User: How does a binder grip a site made mostly of strands, where greasy side chains lie among polar and charged ones? The target is a TIGR03067 domain-containing protein from Thermodesulfobacteriota.

Target sequence: MAAFMKPKRITLWAIMVFCLALMQMAADAAGAQPANFNVIAGKWARIDGNYTLRVEDVTSQGAANVHYFNPGEIHVAENQISTQEGRIKLFVKLQDKGYPGCTYNLLYYPGQDALAGVYYQAALGQTYNVVFVRK

Starting 84-residue minibinder: QEISETAAFLLELFAKSSPKAARAKLKDRGYSPRRVRRYMRMYYSYRAVYPNPEFPDYDDDAADADFDDDFSDPADAPDPLDDQ

The predicted pose of the binder on its target:
């Protein structure tokens, strides 16, 4: 007489698959707590000049491929999308000559569909209020 | 936090004020004439993207010709923090 370990093994396999699905759902639930960062994907223009941000390949963890132009490309040293006080926040740090340490700290305003916040020009030690609108 | 409060003020001003009201609110906030001109230029750029038919596209007071030739690319040198 052989006990059919087959049903128990199938049950354990199904439990493992179910647990993986639960872990996936729990990760999704934790990921669903953050705002949908993909809403800020796209092209953004600063309304007081010919400066643009392009936000691409946005992940649920807040990684993205961000490009900045004035009007030629200024390379991005780092960027991060996060949540601050219930709003999506975009941080961008620039590099290239003249820009080391320059940063954008922008909040997304869904009612206006705008990114607004501050630009820090490190070479001048000055902070400026800026607004980006979607292109 | 407090850094974003001016940006929120400007964005709400741009979205909800007529040109005349926007200029008045900027002056009441104590901005210099140069800063008021810059923010009004931003206002009209915002309105060009998001038209509001309840407001005129143009205010008689905006005839102050503060709309430069708008070469602003090299003047992406940001406004100085000292806007007094």
């Amino acid at each position: 007489m052989a006990a059919f370990m087959k049903p128990k093994r199938i049950t354990l396999w199904a439990i493992m698959v179910f647990c993986l699905a639960l872990m996936q759902m729990a990760a999704d639930a934790a990921g669903a707590q953050p705002a949908n960062f993909n809403v800020i994907a796209g092209k953004w223009a600063r309304i007081d000049g010919n400066y643009t941000l392009r936000v691409e390949d946005v992940t649920s963890q807040g990684a993205a491929n961000v490009h900045y132009f004035n009007p030629g490309e200024i390379h991005v040293a780092e960027n991060q999308i996060s949540t601050q006080e219930g709003r999506i926040k975009l941080f961008v740090k620039l590099q290239d000559k003249g820009y080391p340490g320059c940063t954008y700290n922008l909040l997304y305003y869904p009612g206006q569909d705008a990114l607004a916040g501050v630009y820090y020009q490190a070479a001048l030690g000055q902070t400026y209020n800026v607004v980006f609108v979607r292109k | 936090q407090e850094i974003s409060e001016t940006a929120a003020f400007l964005l709400e001003l741009f979205a909800k004020s007529s040109p005349k009201a926007a200029r008045a609110k900027l002056k009441d906030r104590g901005y210099s004439p140069r800063r008021v001109r810059r923010y009004m230029r931003m206002y009209y750029s915002y309105r060009a993207v998001y038209p509001n038919p309840e407001f005129p596209d143009y205010d008689d007071d905006a005839a102050d010709a503060d709309f430069d030739d708008d070469f602003s690319d090299p003047a992406d040198a940001p406004d100085p923090l000292d806007d007094q």

Advisor: It has to cover the greasy groups without stranding polar ones away from water. Every structure here is predicted, and every binding verdict is computed from those structures, not measured.

User: Each mutant edits the incumbent, the best binder so far. In helix 3, V49 rests on target V133. Does V49L reduce affinity?

Advisor: No, predicted affinity rises, and the mutant becomes the incumbent. L49 only grazes target I47 and V133, but the binder shifts, bringing its A7 against target Y109 and its L11 against target V131. That reseating may matter more than the leucine's own contacts.

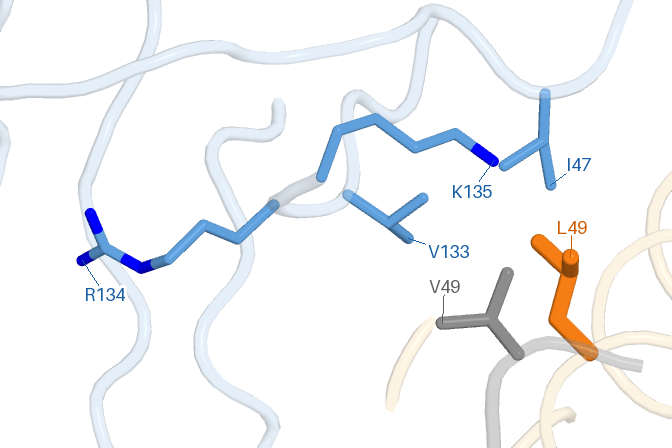
V49L near target I47 and V133, with the old side chain gray, the new one orange and target residues blue. Throughout, dashed lines are the polar contacts of just the one model drawn; a bond that most other predictions lack is treated as absent in the text.

User: Loop residue L81 lies against target G98 and Y99. Explain what L81E does.

Advisor: It leaves predicted binding about unchanged, so it is dropped. E81 finds no lasting partner, suggesting the leucine's contacts are dispensable.

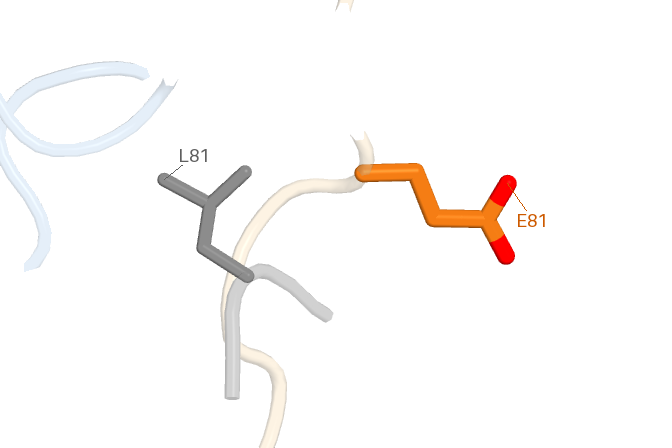
L81E, with no target residue close enough to draw.

User: A77, also in a loop, brushes target Y128. Is A77E with L81W beneficial, detrimental or neutral?

Advisor: Neutral in the prediction, so neither stays. E77 skims target Y51, and W81, despite its size, makes no stable contact.

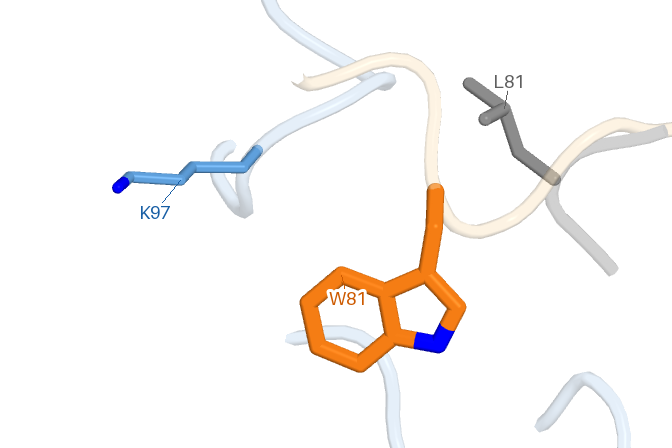
L81W near target K97.

User: S4 in helix 1 grazes target Y109, while loop residue D73 has no steady partner. Is S4F with D73P an upgrade?

Advisor: Yes, a predicted upgrade, and both carry forward. The pose shifts, and F4 lies across target N105, L106, L107 and G117, while P73 just reaches target Y51. Glycine's missing side chain plausibly leaves room for a flat ring, though the proline may also contribute.

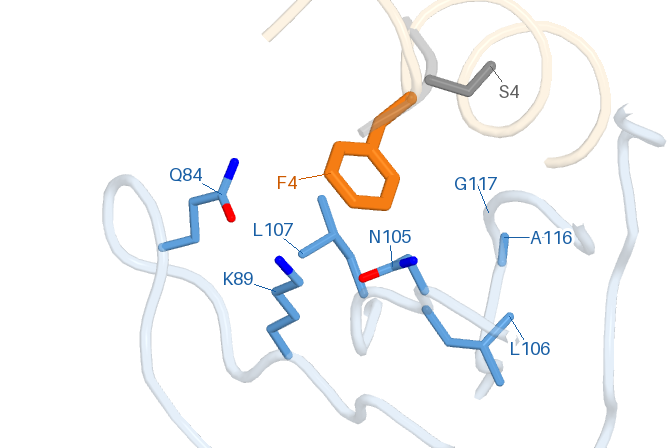
S4F among target N105, L106, L107 and G117.

User: A77 now has no regular contact. Should I prioritize A77V?

Advisor: There is no particular reason to; predicted binding is similar, and A77 stays. V77 meets target Y99, but hydrogen bonds from binder Q1 to target E85 and binder D76 to target Y99 disappear, perhaps offsetting it.

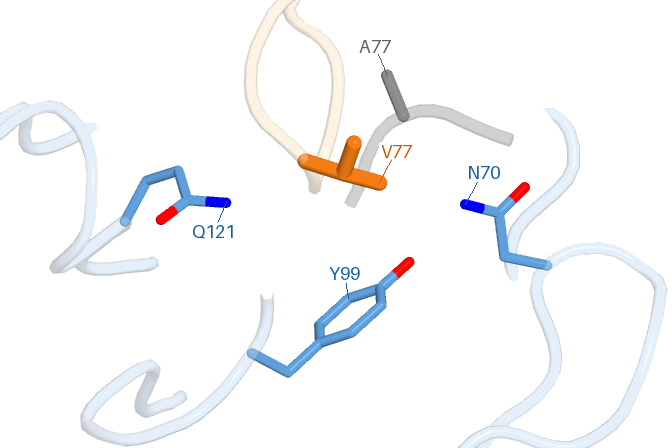
A77V near target N70, Y99 and Q121.

User: What do F4Y and P73V do together, replacing that ring and the proline that brushes target Y51?

Advisor: They weaken predicted binding and are discarded. Y4 keeps target N105, L107 and G117 but loses L106, and V73 still brushes Y51. The hydroxyl may suit this patch poorly, or the loop may miss proline's rigidity.

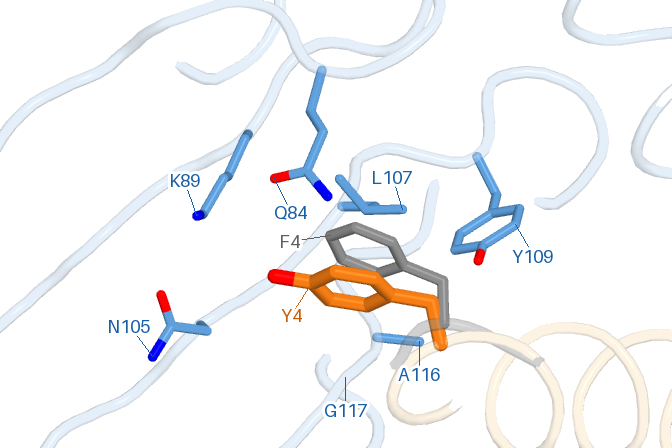
F4Y near target N105, L107 and G117.

User: I3 in helix 1 hardly reaches target V118. Does I3M reduce affinity?

Advisor: No, predicted affinity stays about level, and I3 remains. Methionine skims target N105, V118 and N129, apparently without settling against any.

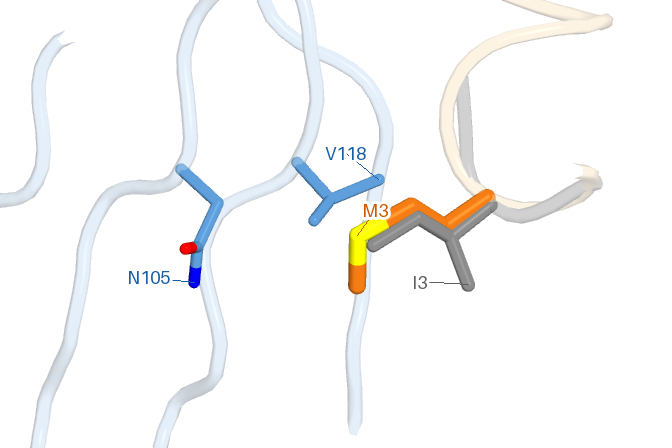
I3M beside target N105 and V118.

User: Y50, just past helix 3, sits on target V133, and L81 now grazes target Y128. Explain what Y50I with L81F does.

Advisor: It enhances predicted binding, giving a new incumbent. I50 keeps target V133, while F81 has no stable partner. Binder L49 now presses on target I47 and V133, and binder L11 on target A116, although binder R38 loses its salt bridge to target D48. Snugger hydrophobic packing is a likely explanation, but neither edit is tested alone.

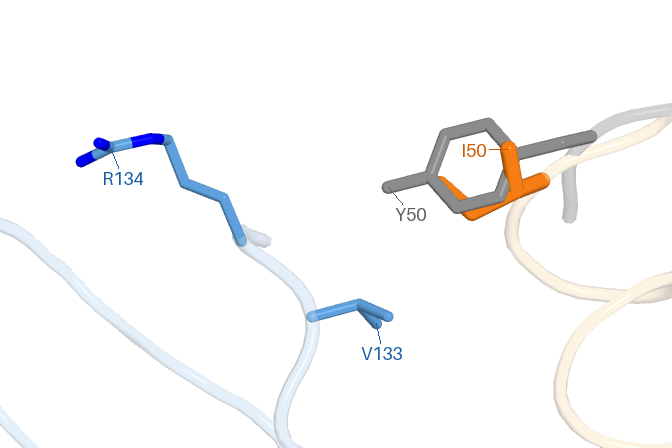
Y50I beside target V133 and R134.

User: L10 in helix 1 makes only glancing contact with target N129. Which label fits L10Q: beneficial, detrimental or neutral?

Advisor: Detrimental, with a large predicted loss, so L10 stays. Q10 grazes the same residue, so the contacts don't explain it. Leucine may support the binder's own fold.

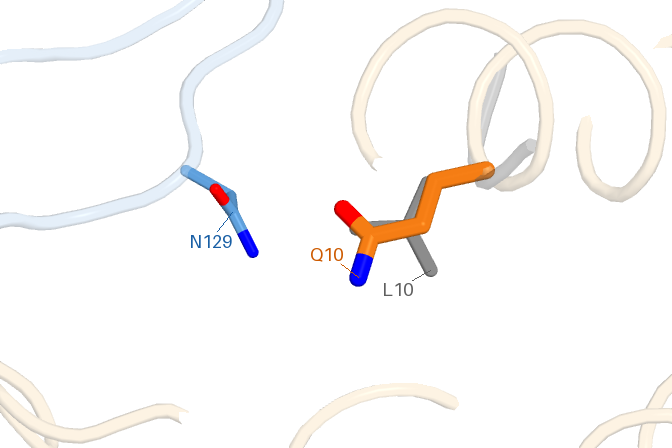
L10Q beside target N129.

User: L11 in helix 1 nestles among target Y109, Q112, A114 and A116; M42 in helix 3 covers target I47 and D48. Is L11P with M42F an upgrade?

Advisor: No, it is a steep predicted downgrade and is rejected. The mutant cannot be placed reliably on the target. Proline probably disrupts the helix while removing a well-seated leucine, though the bulkier F42 could share the blame.

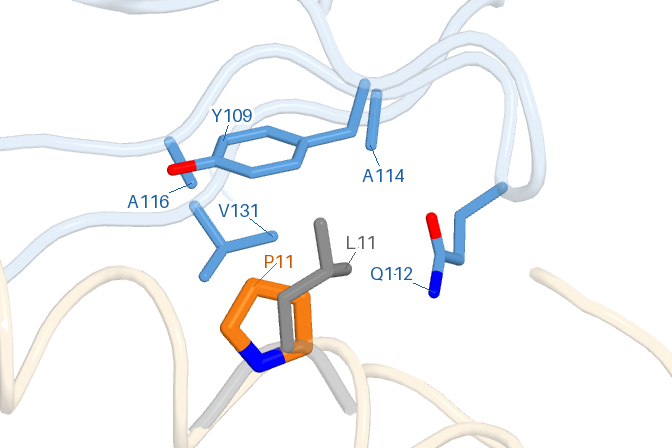
L11P laid onto the earlier pose, near target Y109, Q112, A114 and A116.

User: Q1 makes a backbone hydrogen bond with target E85, and loop residue A75 skims target Y51, Y119, Q121 and Y128. Should I prioritize Q1I with A75I?

Advisor: Not particularly; predicted binding barely moves, and the incumbent stands. I1 leans on E85 in place of the hydrogen bond, and I75 finds no steady contact. Added grease seems to buy little here.

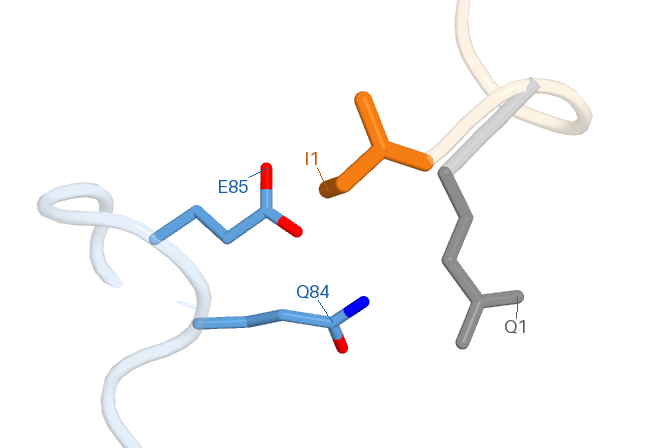
Q1I near target Q84 and E85.

User: L49 covers target I47 and V133, while loop residue P74 brushes target R46, D48 and Y51. What does L49A with P74D do?

Advisor: Nothing notable; predicted binding holds, and neither is kept. A49 scarcely reaches V133, binder I50 loses its packing there, and D74 has no lasting partner. The contacts don't explain this tolerance, which cautions against calling L49 essential.

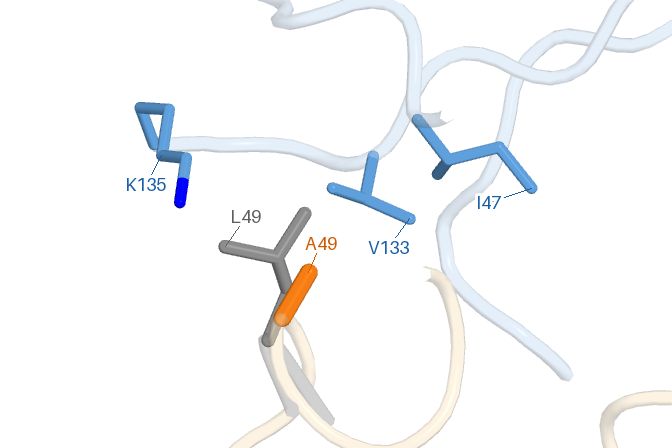
L49A near target I47 and V133.

User: F4 now rests on target N105, L107 and G117, and P73 touches nothing consistently. Does reverting both, with F4S and P73D, reduce affinity?

Advisor: Yes, predicted affinity falls, so F4 and P73 stay. The pose shifts, S4 hydrogen-bonds to target E85, and D73 has no steady partner. One polar contact seems a poor substitute for the ring's broad coverage.

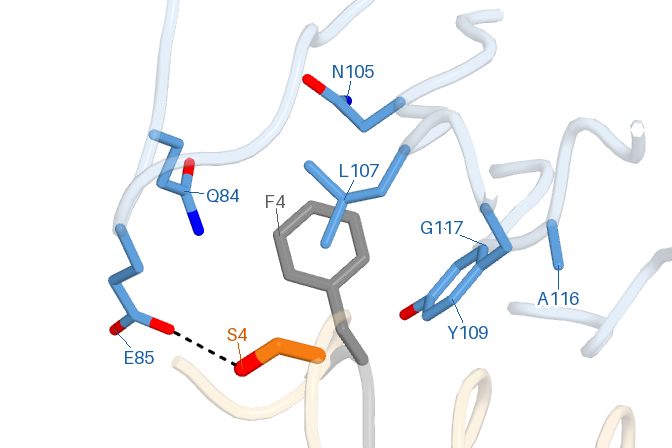
F4S near target E85, N105, L107 and G117.

User: Explain what A75G does, removing the methyl from the residue that skims target Y51, Y119, Q121 and Y128.

Advisor: It leaves predicted binding essentially unchanged and is not adopted. G75 brushes target R46, Y51, Y119 and Y128, so the methyl probably adds little.

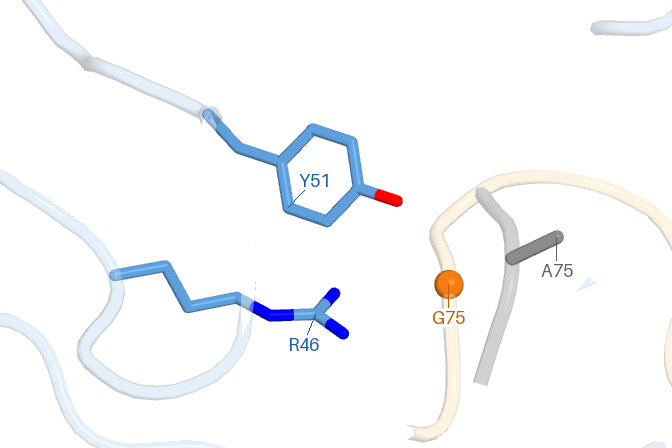
A75G near target R46 and Y51.

User: A8 in helix 1 sits against target Y109, with F4 on its usual patch. Is F4L with A8Q beneficial, detrimental or neutral?

Advisor: Detrimental by prediction, so both are dropped. Q8 still meets Y109, while L4 contacts target E85 and L107, leaving N105 and G117. Branched leucine may fit worse than a flat ring, though the glutamine could also cost something.

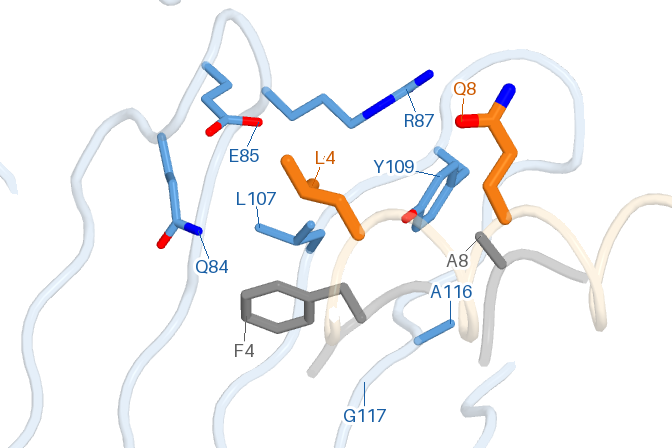
F4L and A8Q near target E85, L107 and Y109.

User: Is L11R with P74K an upgrade? The leucine sits among target Y109, Q112, A114 and A116, and the proline brushes target R46, D48 and Y51.

Advisor: No, it is a severe predicted downgrade, and the incumbent remains. No dependable bound arrangement emerges. Forcing arginine's charge into a largely nonpolar seat is the likelier cause, although K74 cannot be cleared.

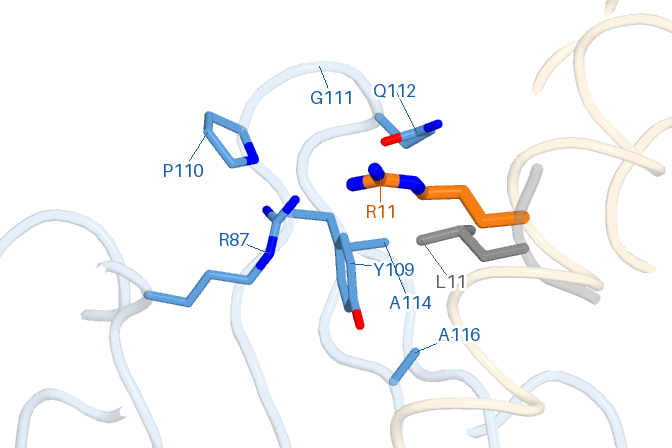
L11R laid onto the earlier pose, near target Y109, Q112, A114 and A116.

User: I3 grazes target V118 and N129, next to F4 on target N105, L107 and G117. Should I prioritize I3P with F4S?

Advisor: No, deprioritize it; predicted binding falls sharply. The binder shifts, P3 takes over target N105 and L107, and S4 hydrogen-bonds to target N129. Binder R38 regains its salt bridge to target D48, but these contacts apparently cannot replace the ring, and proline may disturb the helix's start.

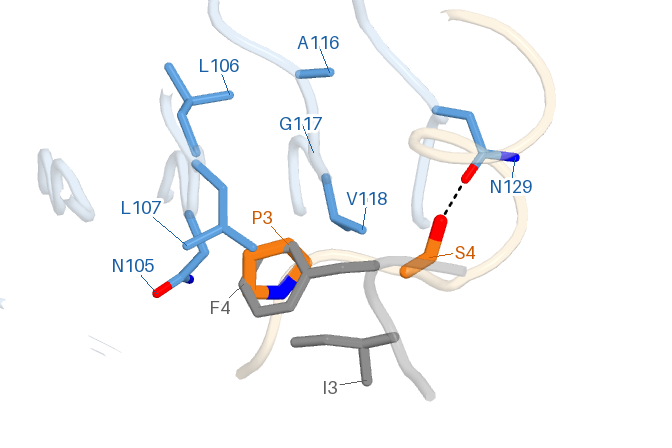
I3P and F4S near target N105, L107, G117 and N129.

User: Which design comes out best?

Advisor: The incumbent carrying S4F, V49L, Y50I, D73P and L81F. It is predicted to bind far better than the start, with a confidently modelled interface.

Its sequence: QEIFETAAFLLELFAKSSPKAARAKLKDRGYSPRRVRRYMRMYYSYRALIPNPEFPDYDDDAADADFDDDFSPPADAPDPFDDQ

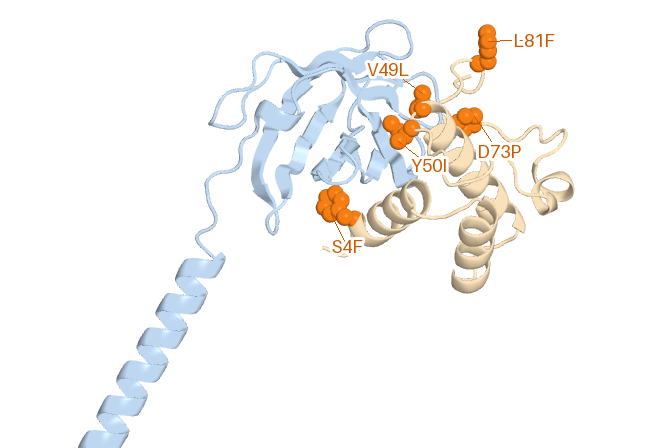
The final complex, with the target pale blue, the binder pale orange and side chains that differ from the start as orange spheres.

User: So what does this target want from a binder?

Advisor: The predictions favor hydrophobic coverage from two helices. In helix 1, they favor phenylalanine at 4 over target N105, L107 and G117, and leucine at 11 among target Y109, Q112, A114 and A116, though both inferences rest on paired edits. Small A7 and A8 lie close against the same strands, and L10 matters despite little contact.

In and just beyond helix 3, binder M42, Y46, L49 and I50 together cover target I47 and V133, with some latitude at 49. In the loop, binder D76 hydrogen-bonds to target Y68, N70 and Y119, but its importance is untested. Positions 75, 77 and 81 appear tolerant.

The predictions argue against glutamine at 10, proline or charge at 11, and trading the ring at 4 for serine's hydrogen bond.